Designing a minibinder against a hemerythrin-related protein

The target is a hemerythrin-related protein from Clostridiaceae: MFEWKDEYACGIKRIDDEHQKLFEIGQSIYELAVNENHVDYFGDILNLIDDLKEYTVYHFEDEEKIMQMYDYPGYSEQKRVHDKFIEKIESLDLDEMDEDIQKSILNILDFVYNWISSHILGMDLKIKDYFDELKLSRLKNSK

The starting binder is: GPMTLRERYRAIYREAKARGDSDAYLDNSKDLHDAAQAGEYGPDALAQLRAYLIAHPYFLEEPTDDDFDQ

This is the structural model for those sequences.
């Protein structure tokens, strides 16, 4: 379940919208995967998983560009963590067919949800703190 | 002569403000950042652009007329 929580809002509207879109895609996959007729939706589920992977790449690139524009000192660590997650999600293989495919999809969603929510709370919220700090420093030096 | 970094940023800001188009502001600012990073505006360009972006806190507040007096 991809529940958006108010504590995930970092205060940068574009980034918050992108995080909510990731949660929306993940929730759509979840709803099809738990449906009684989920076998009938398997093609749709695979397409949505591809959409989630593509949007994650777009989101990380957009976020990284914003960090570069503002000379965010945490940029290199953010990029490193982003690159590792992309490598992980691109390596996910539903071809482990000895198990229930529904269980495999739900495990992927659980991993993605826990990773994204922890990343937002642990790293992305600090970007706003940096902007607030720069604004305060600018005001002190404006005279 | 060619536009300065400040003049180009001002044009991006004015157009986005006139249209209410915050996505265009960010996309065009990204393009300007790429140009500054490529050396188009000299060695201090990235720091100067950062100062303009912070003076226009697009992500936090609406811009003010003072954003362009730097």
């Amino acid at each position: 379940m991809f529940e958006w929580k108010d504590e995930y809002a970092c205060g940068i509207k574009r980034i918050d919208d992108e995080h909510q879109k990731l949660f929306e895609i993940g929730q759509s996959i979840y709803e099809l995967a738990v449906n009684e007729n989920h076998v009938d939706y398997f093609g749709d589920i695979l397409n949505l998983i591809d959409d989630l992977k593509e949007y994650t790449v777009y989101h990380f690139e957009d976020e990284e560009k914003i960090m570069q524009m503002y000379d965010y000192p945490g940029y290199s660590e953010q990029k490193r963590v982003h690159d590792k997650f992309i490598e992980k999600i691109e390596s996910l293989d539903l071809d482990e067919m000895d198990e229930d495919i529904q269980k495999s999809i739900l495990n992927i969603l659980d991993f993605v949800y826990n990773w994204i929510s922890s990343h937002i709370l642990g790293m992305d919220l600090k970007i706003k703190d940096y902007f607030d700090e720069l604004k305060l420093s600018r005001l002190k030096n404006s005279k | 002569g060619p536009m300065t970094l400040r003049e180009r940023y001002r044009a991006i800001y004015r157009e986005a403000k006139a249209r209410g188009d915050s996505d265009a502001y960010l996309d065009n600012s990204k393009d300007l950042h790429d140009a500054a990073q490529a050396g188009e505006y000299g060695p201090d360009a990235l720091a100067q652009l950062r100062a303009y972006l912070i003076a226009h806190p697009y992500f936090l507040e609406e811009p003010t007329d003072d954003d362009f007096d730097q």

All structures and outcomes here come from comparing computed models, and none has been measured.

Step 1. What is the expected effect of the binder replacements D27->E + D34->E on binding?

Result: They are expected to diminish it. These helix 2 aspartates form salt bridges with target R14 and K65, respectively. Glutamate keeps the charge, yet the variant cannot be docked with confidence, suggesting that length matters at one or both positions.

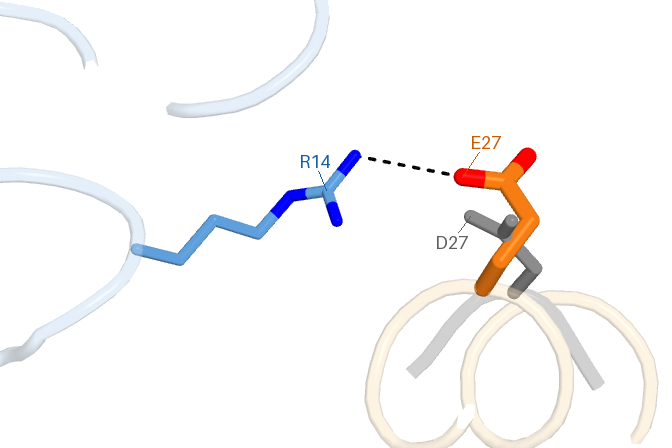
D27->E beside target R14, with the old side chain gray, the new one orange and the target blue. Dashes in these pictures mark polar contacts in a single prediction; a bond that most other predictions lack is treated as absent in the text.

Step 2. Does predicted binding survive Y58->F intact?

Result: Yes, and it improves. Neither ring touches the target steadily from this helix 3 position, so contacts do not explain why removing the hydroxyl helps. F58 joins the parent sequence, the best design so far.

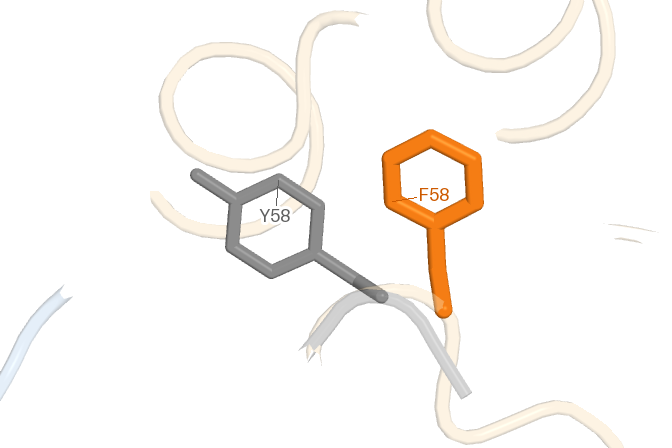
Y58->F, with no target residue near enough to draw.

Step 3. Relative to the parent sequence, is P57->L + F59->Y predicted to bind more tightly or more loosely?

Result: Neither, so the parent stays. In helix 3, P57 only grazes target Y70, whereas leucine rests against Y70, F131, L134 and K135. However, position 59 leaves target Y70 and F131, and binder L60 leaves target I12. Gains and losses may cancel.

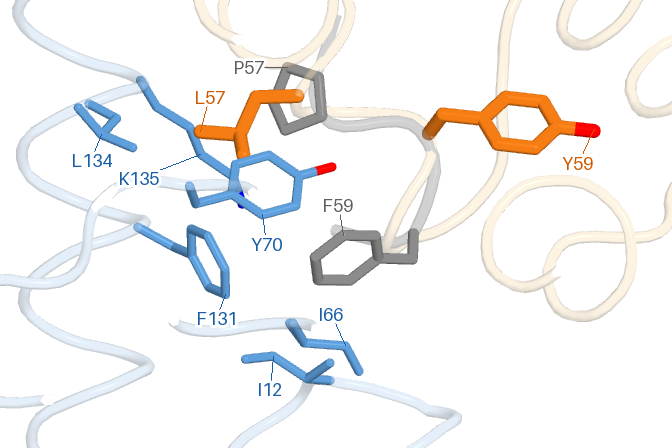
P57->L + F59->Y among target I12, Y70, F131, L134 and K135.

Step 4. What is K30->F expected to do to binding?

Result: It is expected to diminish it. In helix 2, phenylalanine adds packing against target I66 but gives up lysine's salt bridge to target D62, while binder H33 loses target K65. An aromatic ring seems poorly suited to these charged surroundings.

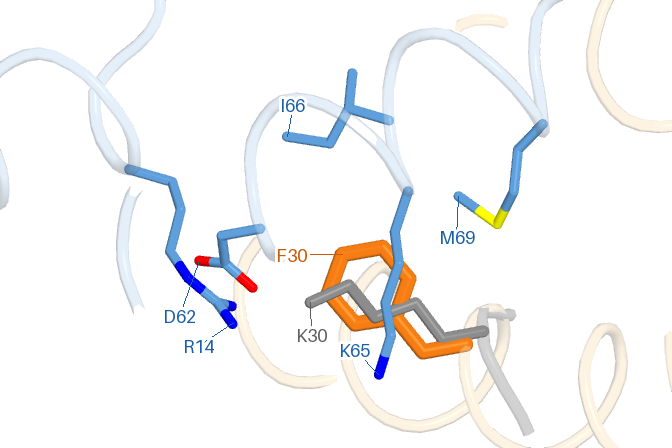
K30->F with target R14, D62, K65, I66 and M69.

Step 5. Does modelled binding survive L53->Y + F59->I intact?

Result: No, it weakens greatly. In the parent, L53 lies against target M69 and Y70, and F59 against target Y70 and F131. The variant has no reliable placement. A bulkier, more polar tyrosine may not fit, although either helix 3 replacement could be responsible.

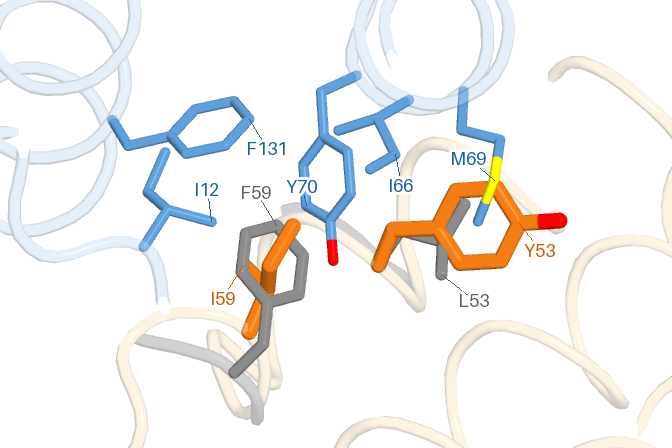
L53->Y + F59->I near target M69, Y70 and F131.

Step 6. Is R50->Q a tighter or a looser binder than the parent sequence?

Result: Neither; predicted affinity is similar, and R50 stays. Glutamine trades a salt bridge with target D71 and a hydrogen bond to target Y130 for a hydrogen bond to the target's Q68 backbone. Positive charge appears dispensable at this helix 3 position.

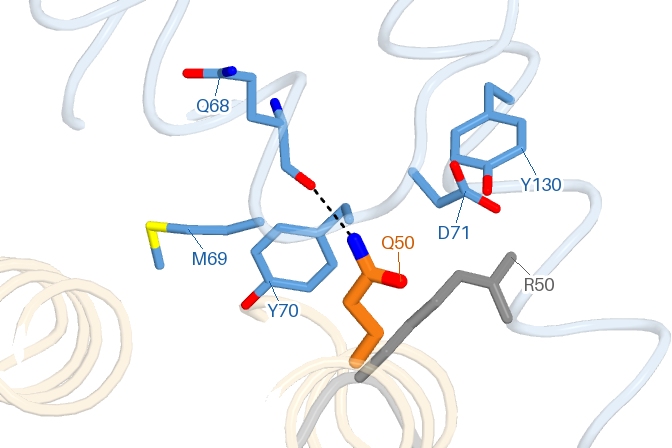
R50->Q with target Q68, D71 and Y130.

Step 7. How is L26->F + D27->S expected to affect binding?

Result: Binding is expected to diminish. The larger F26 reaches beyond target R14 to target D62 and I66, but serine gives up the R14 salt bridge, and binder K30 loses its bridge to target D62. Extra packing apparently cannot make up for these charge pairs.

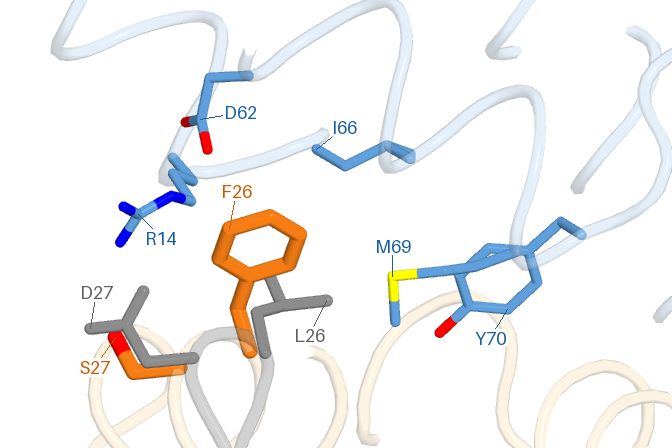
L26->F + D27->S near target R14, D62 and I66.

Step 8. Does predicted binding remain intact with F59->R + D67->V?

Result: No, it weakens. Arginine loses phenylalanine's packing with target Y70 and F131, plausibly because charge suits this hydrophobic patch poorly. Binder H33 also parts from target K65. Loop position 67 has no lasting contact either way, though it may contribute.

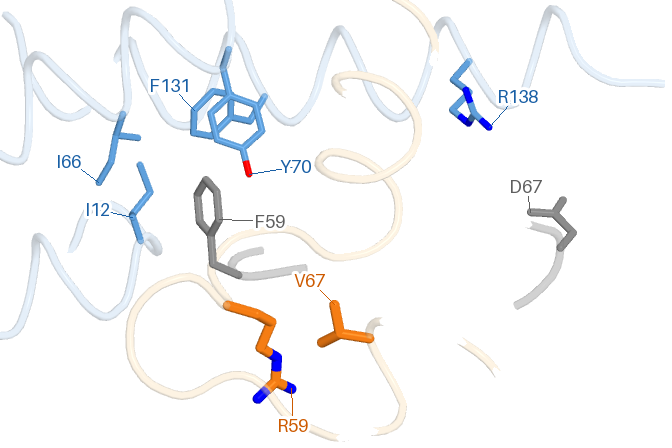
F59->R + D67->V with target Y70, F131 and R138.

Step 9. Relative to the parent sequence, is H33->F + P63->F tighter or looser?

Result: It is predicted to be tighter, and both replacements are kept. In helix 2, F33 loses histidine's hydrogen bond to target K65 but lies across target K65, Q68 and M69, whose carbon-rich side chains can cradle a ring. Binder R50 gains a hydrogen bond to the target's Q68 backbone. Loop position 63 makes no steady contact, but its share cannot be separated.

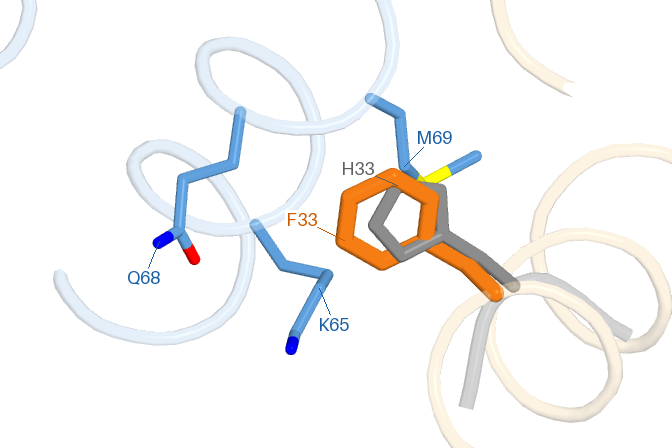
H33->F beside target K65, Q68 and M69.

Step 10. What is the expected effect of R50->H + D67->R?

Result: Binding is expected to diminish sharply. Histidine leaves target Q68 and D71 for the backbone of target M69. Binder D67, which now pairs with target R138, loses that bridge when its charge is reversed. The binder also shifts, breaking the salt bridges made by its D27 and K30. Either replacement could drive this.

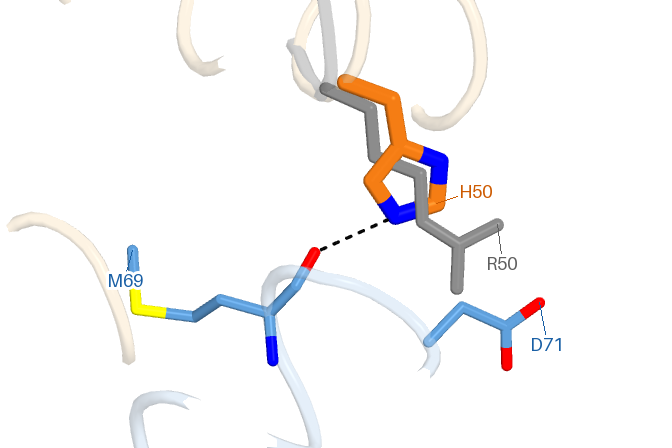
R50->H near target M69 and D71, with the old binder overlaid on the new pose.

Step 11. Does computed binding survive E61->S intact?

Result: Yes, about unchanged, and the parent keeps E61. Neither side chain holds the target steadily from the end of helix 3. Neighboring binder E62 gains a salt bridge with target K135, without evident benefit.

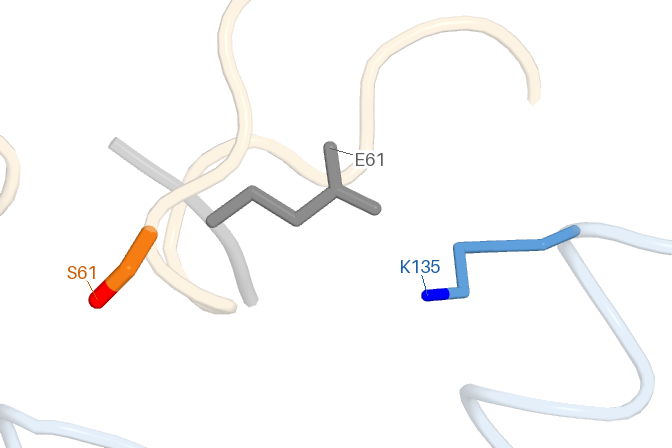
E61->S beside target K135.

Step 12. Is D27->L + D34->H tighter or looser than the parent sequence?

Result: It is predicted to be far looser. The acids that pair with target R14 and K65 are gone, and no dependable pose emerges. Together with step 1, this suggests that at least one position needs aspartate specifically.

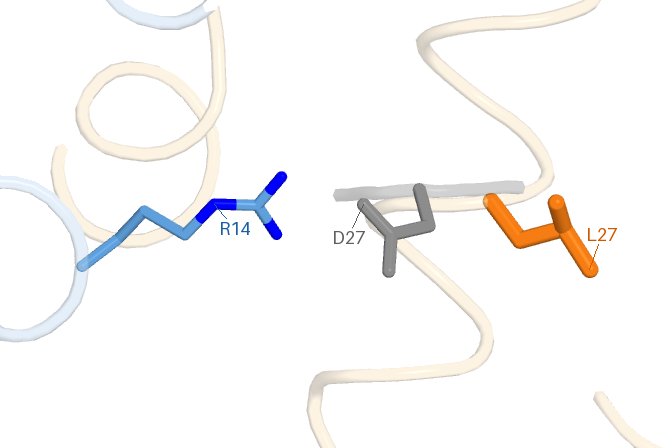
D27->L near target R14, with the variant overlaid on the earlier pose.

Step 13. What is E61->L + D67->I expected to do to binding?

Result: It is expected to diminish it greatly. L61 gains packing against target K135, while I67 loses the salt bridge to target R138. That loss, shared with step 10, is a plausible cause, though neither step isolates it.

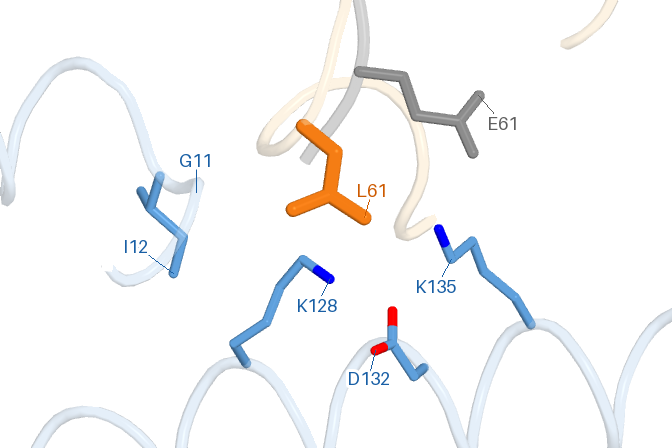
E61->L with target G11, I12 and K135.

Step 14. Relative to the parent sequence, is P57->V + E62->D tighter or looser?

Result: It is modelled as tighter, and both carry forward. Where proline brushed target Y70 and R138, valine settles against target F131, L134 and K135, much as leucine did. The binder's new D62 just reaches target K13. Binder F58 now meets target R138 and L139, and binder L60 forms a backbone hydrogen bond with target K13, although binder F59 loses packing. The gain may reflect this wider resettling.

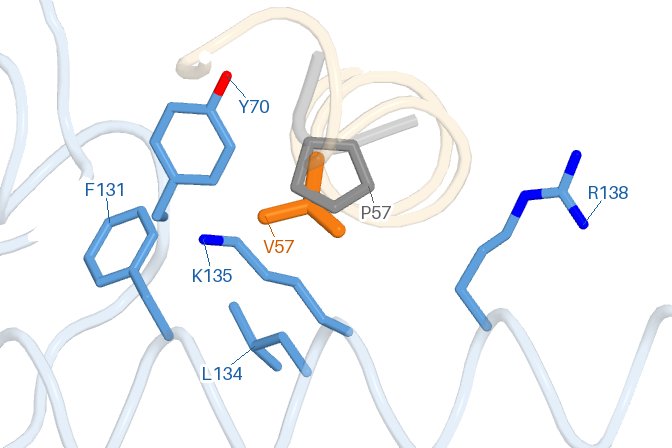
P57->V among target F131, L134 and K135.

Step 15. How is K30->F + F68->L expected to affect binding?

Result: Binding is expected to fall steeply. F30 adds packing against target I66 and M69, but binder position 33 again loses target K65, hinting that the ring disturbs its neighbor. In the binder's tail, L68 loses phenylalanine's contact with target L139, which may add to the cost.

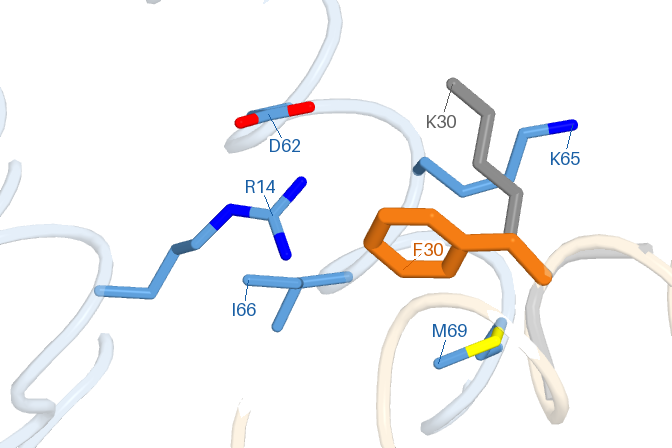
K30->F near target K65, I66 and M69.

Step 16. Does predicted binding survive R50->K + L53->F intact?

Result: No, it weakens severely. The parent's R50 holds target Q68 and D71, and its L53 covers target M69 and Y70; the variant cannot be placed reliably. Since position 50 tolerated glutamine, bulk at 53 is the likelier, though unproven, cause.

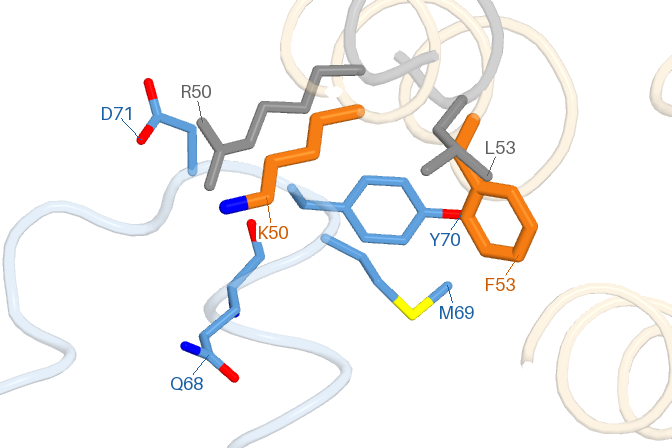
R50->K + L53->F near target Q68, M69, Y70 and D71, overlaid on the earlier pose.

Step 17. Is L53->M tighter or looser than the parent sequence?

Result: It is predicted to be much looser. Methionine still meets target M69 and Y70, but binder L60 loses its backbone bond with target K13. Hydrophobicity alone seems insufficient; leucine's branched shape may help seat helix 3.

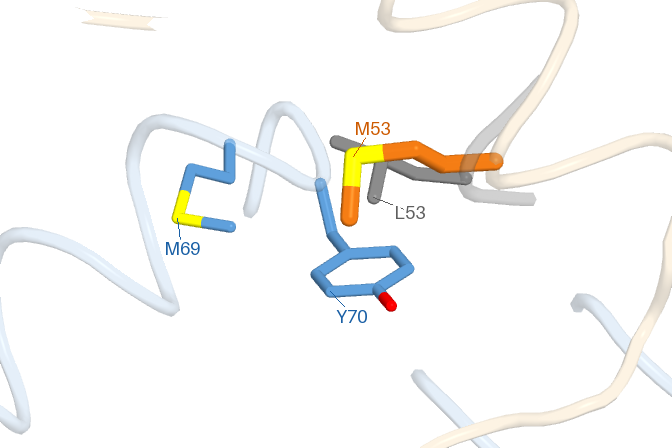
L53->M beside target M69 and Y70.

Step 18. What is the expected effect of A36->V + E61->S?

Result: They are expected to enhance binding, and both are kept. In this parent, E61 forms a salt bridge with target K135. The shorter serine hydrogen-bonds to that lysine and to the target's G11 backbone. Position 36 in helix 2 stays off the target, while binder L26 gains target I66. Because serine was neutral in step 11, the benefit may depend on V36 or on the changed parent.

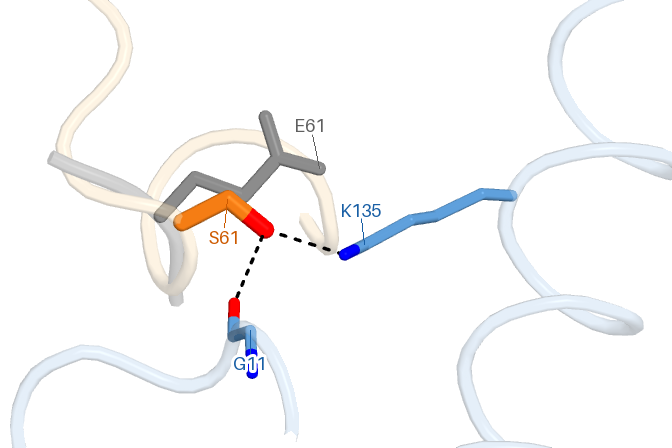
E61->S with target G11 and K135.

Step 19. Does modelled binding remain intact with R8->V + L60->I?

Result: No, it weakens greatly. Isoleucine loses leucine's packing with target I12, Y70 and F131 and its backbone bond to target K13, and binder S61 and D62 lose contacts too. Branching next to the backbone may distort this stretch. Position 8 in helix 1 makes no steady contact but could affect the fold.

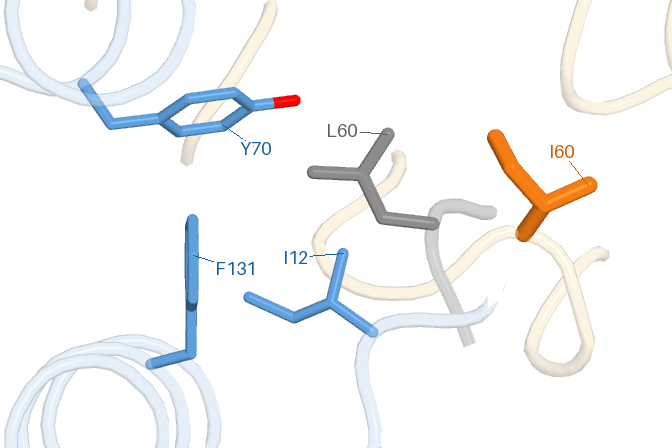
L60->I near target I12, Y70 and F131.

The best design carries Y58->F + H33->F + P63->F + P57->V + E62->D + A36->V + E61->S and has a confidently modelled interface. It is predicted to bind far better than the start: GPMTLRERYRAIYREAKARGDSDAYLDNSKDLFDAVQAGEYGPDALAQLRAYLIAHVFFLSDFTDDDFDQ

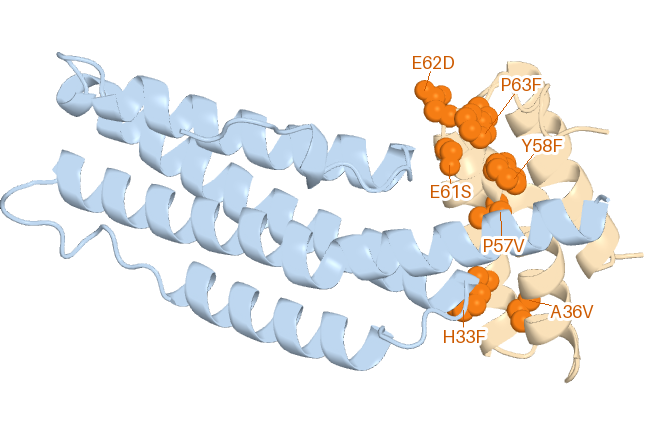
The final complex, with the target pale blue, the binder pale orange and side chains that differ from the start as orange spheres.

Along binder helix 2, the predictions favor complementary charges: aspartates at 23 and 27 for target R14, aspartate at 34 for target K65, and lysine at 30 for target D62. Beside them, phenylalanine at 33 covers target K65, Q68 and M69.

Along helix 3, they favor closely fitted hydrophobic groups: leucine at 53 for target M69 and Y70, valine at 57 for target F131 and L134, phenylalanine at 58 for target R138 and L139, and leucine at 60 for target I12, Y70 and F131. Positions 50 and 61 suit polar side chains that can hydrogen-bond to the target's backbone.

The predictions disfavor phenylalanine at 30 and even a mild replacement of L53. On the less direct evidence of paired replacements, they also argue against altering L60, the D27 and D34 pair, or D67.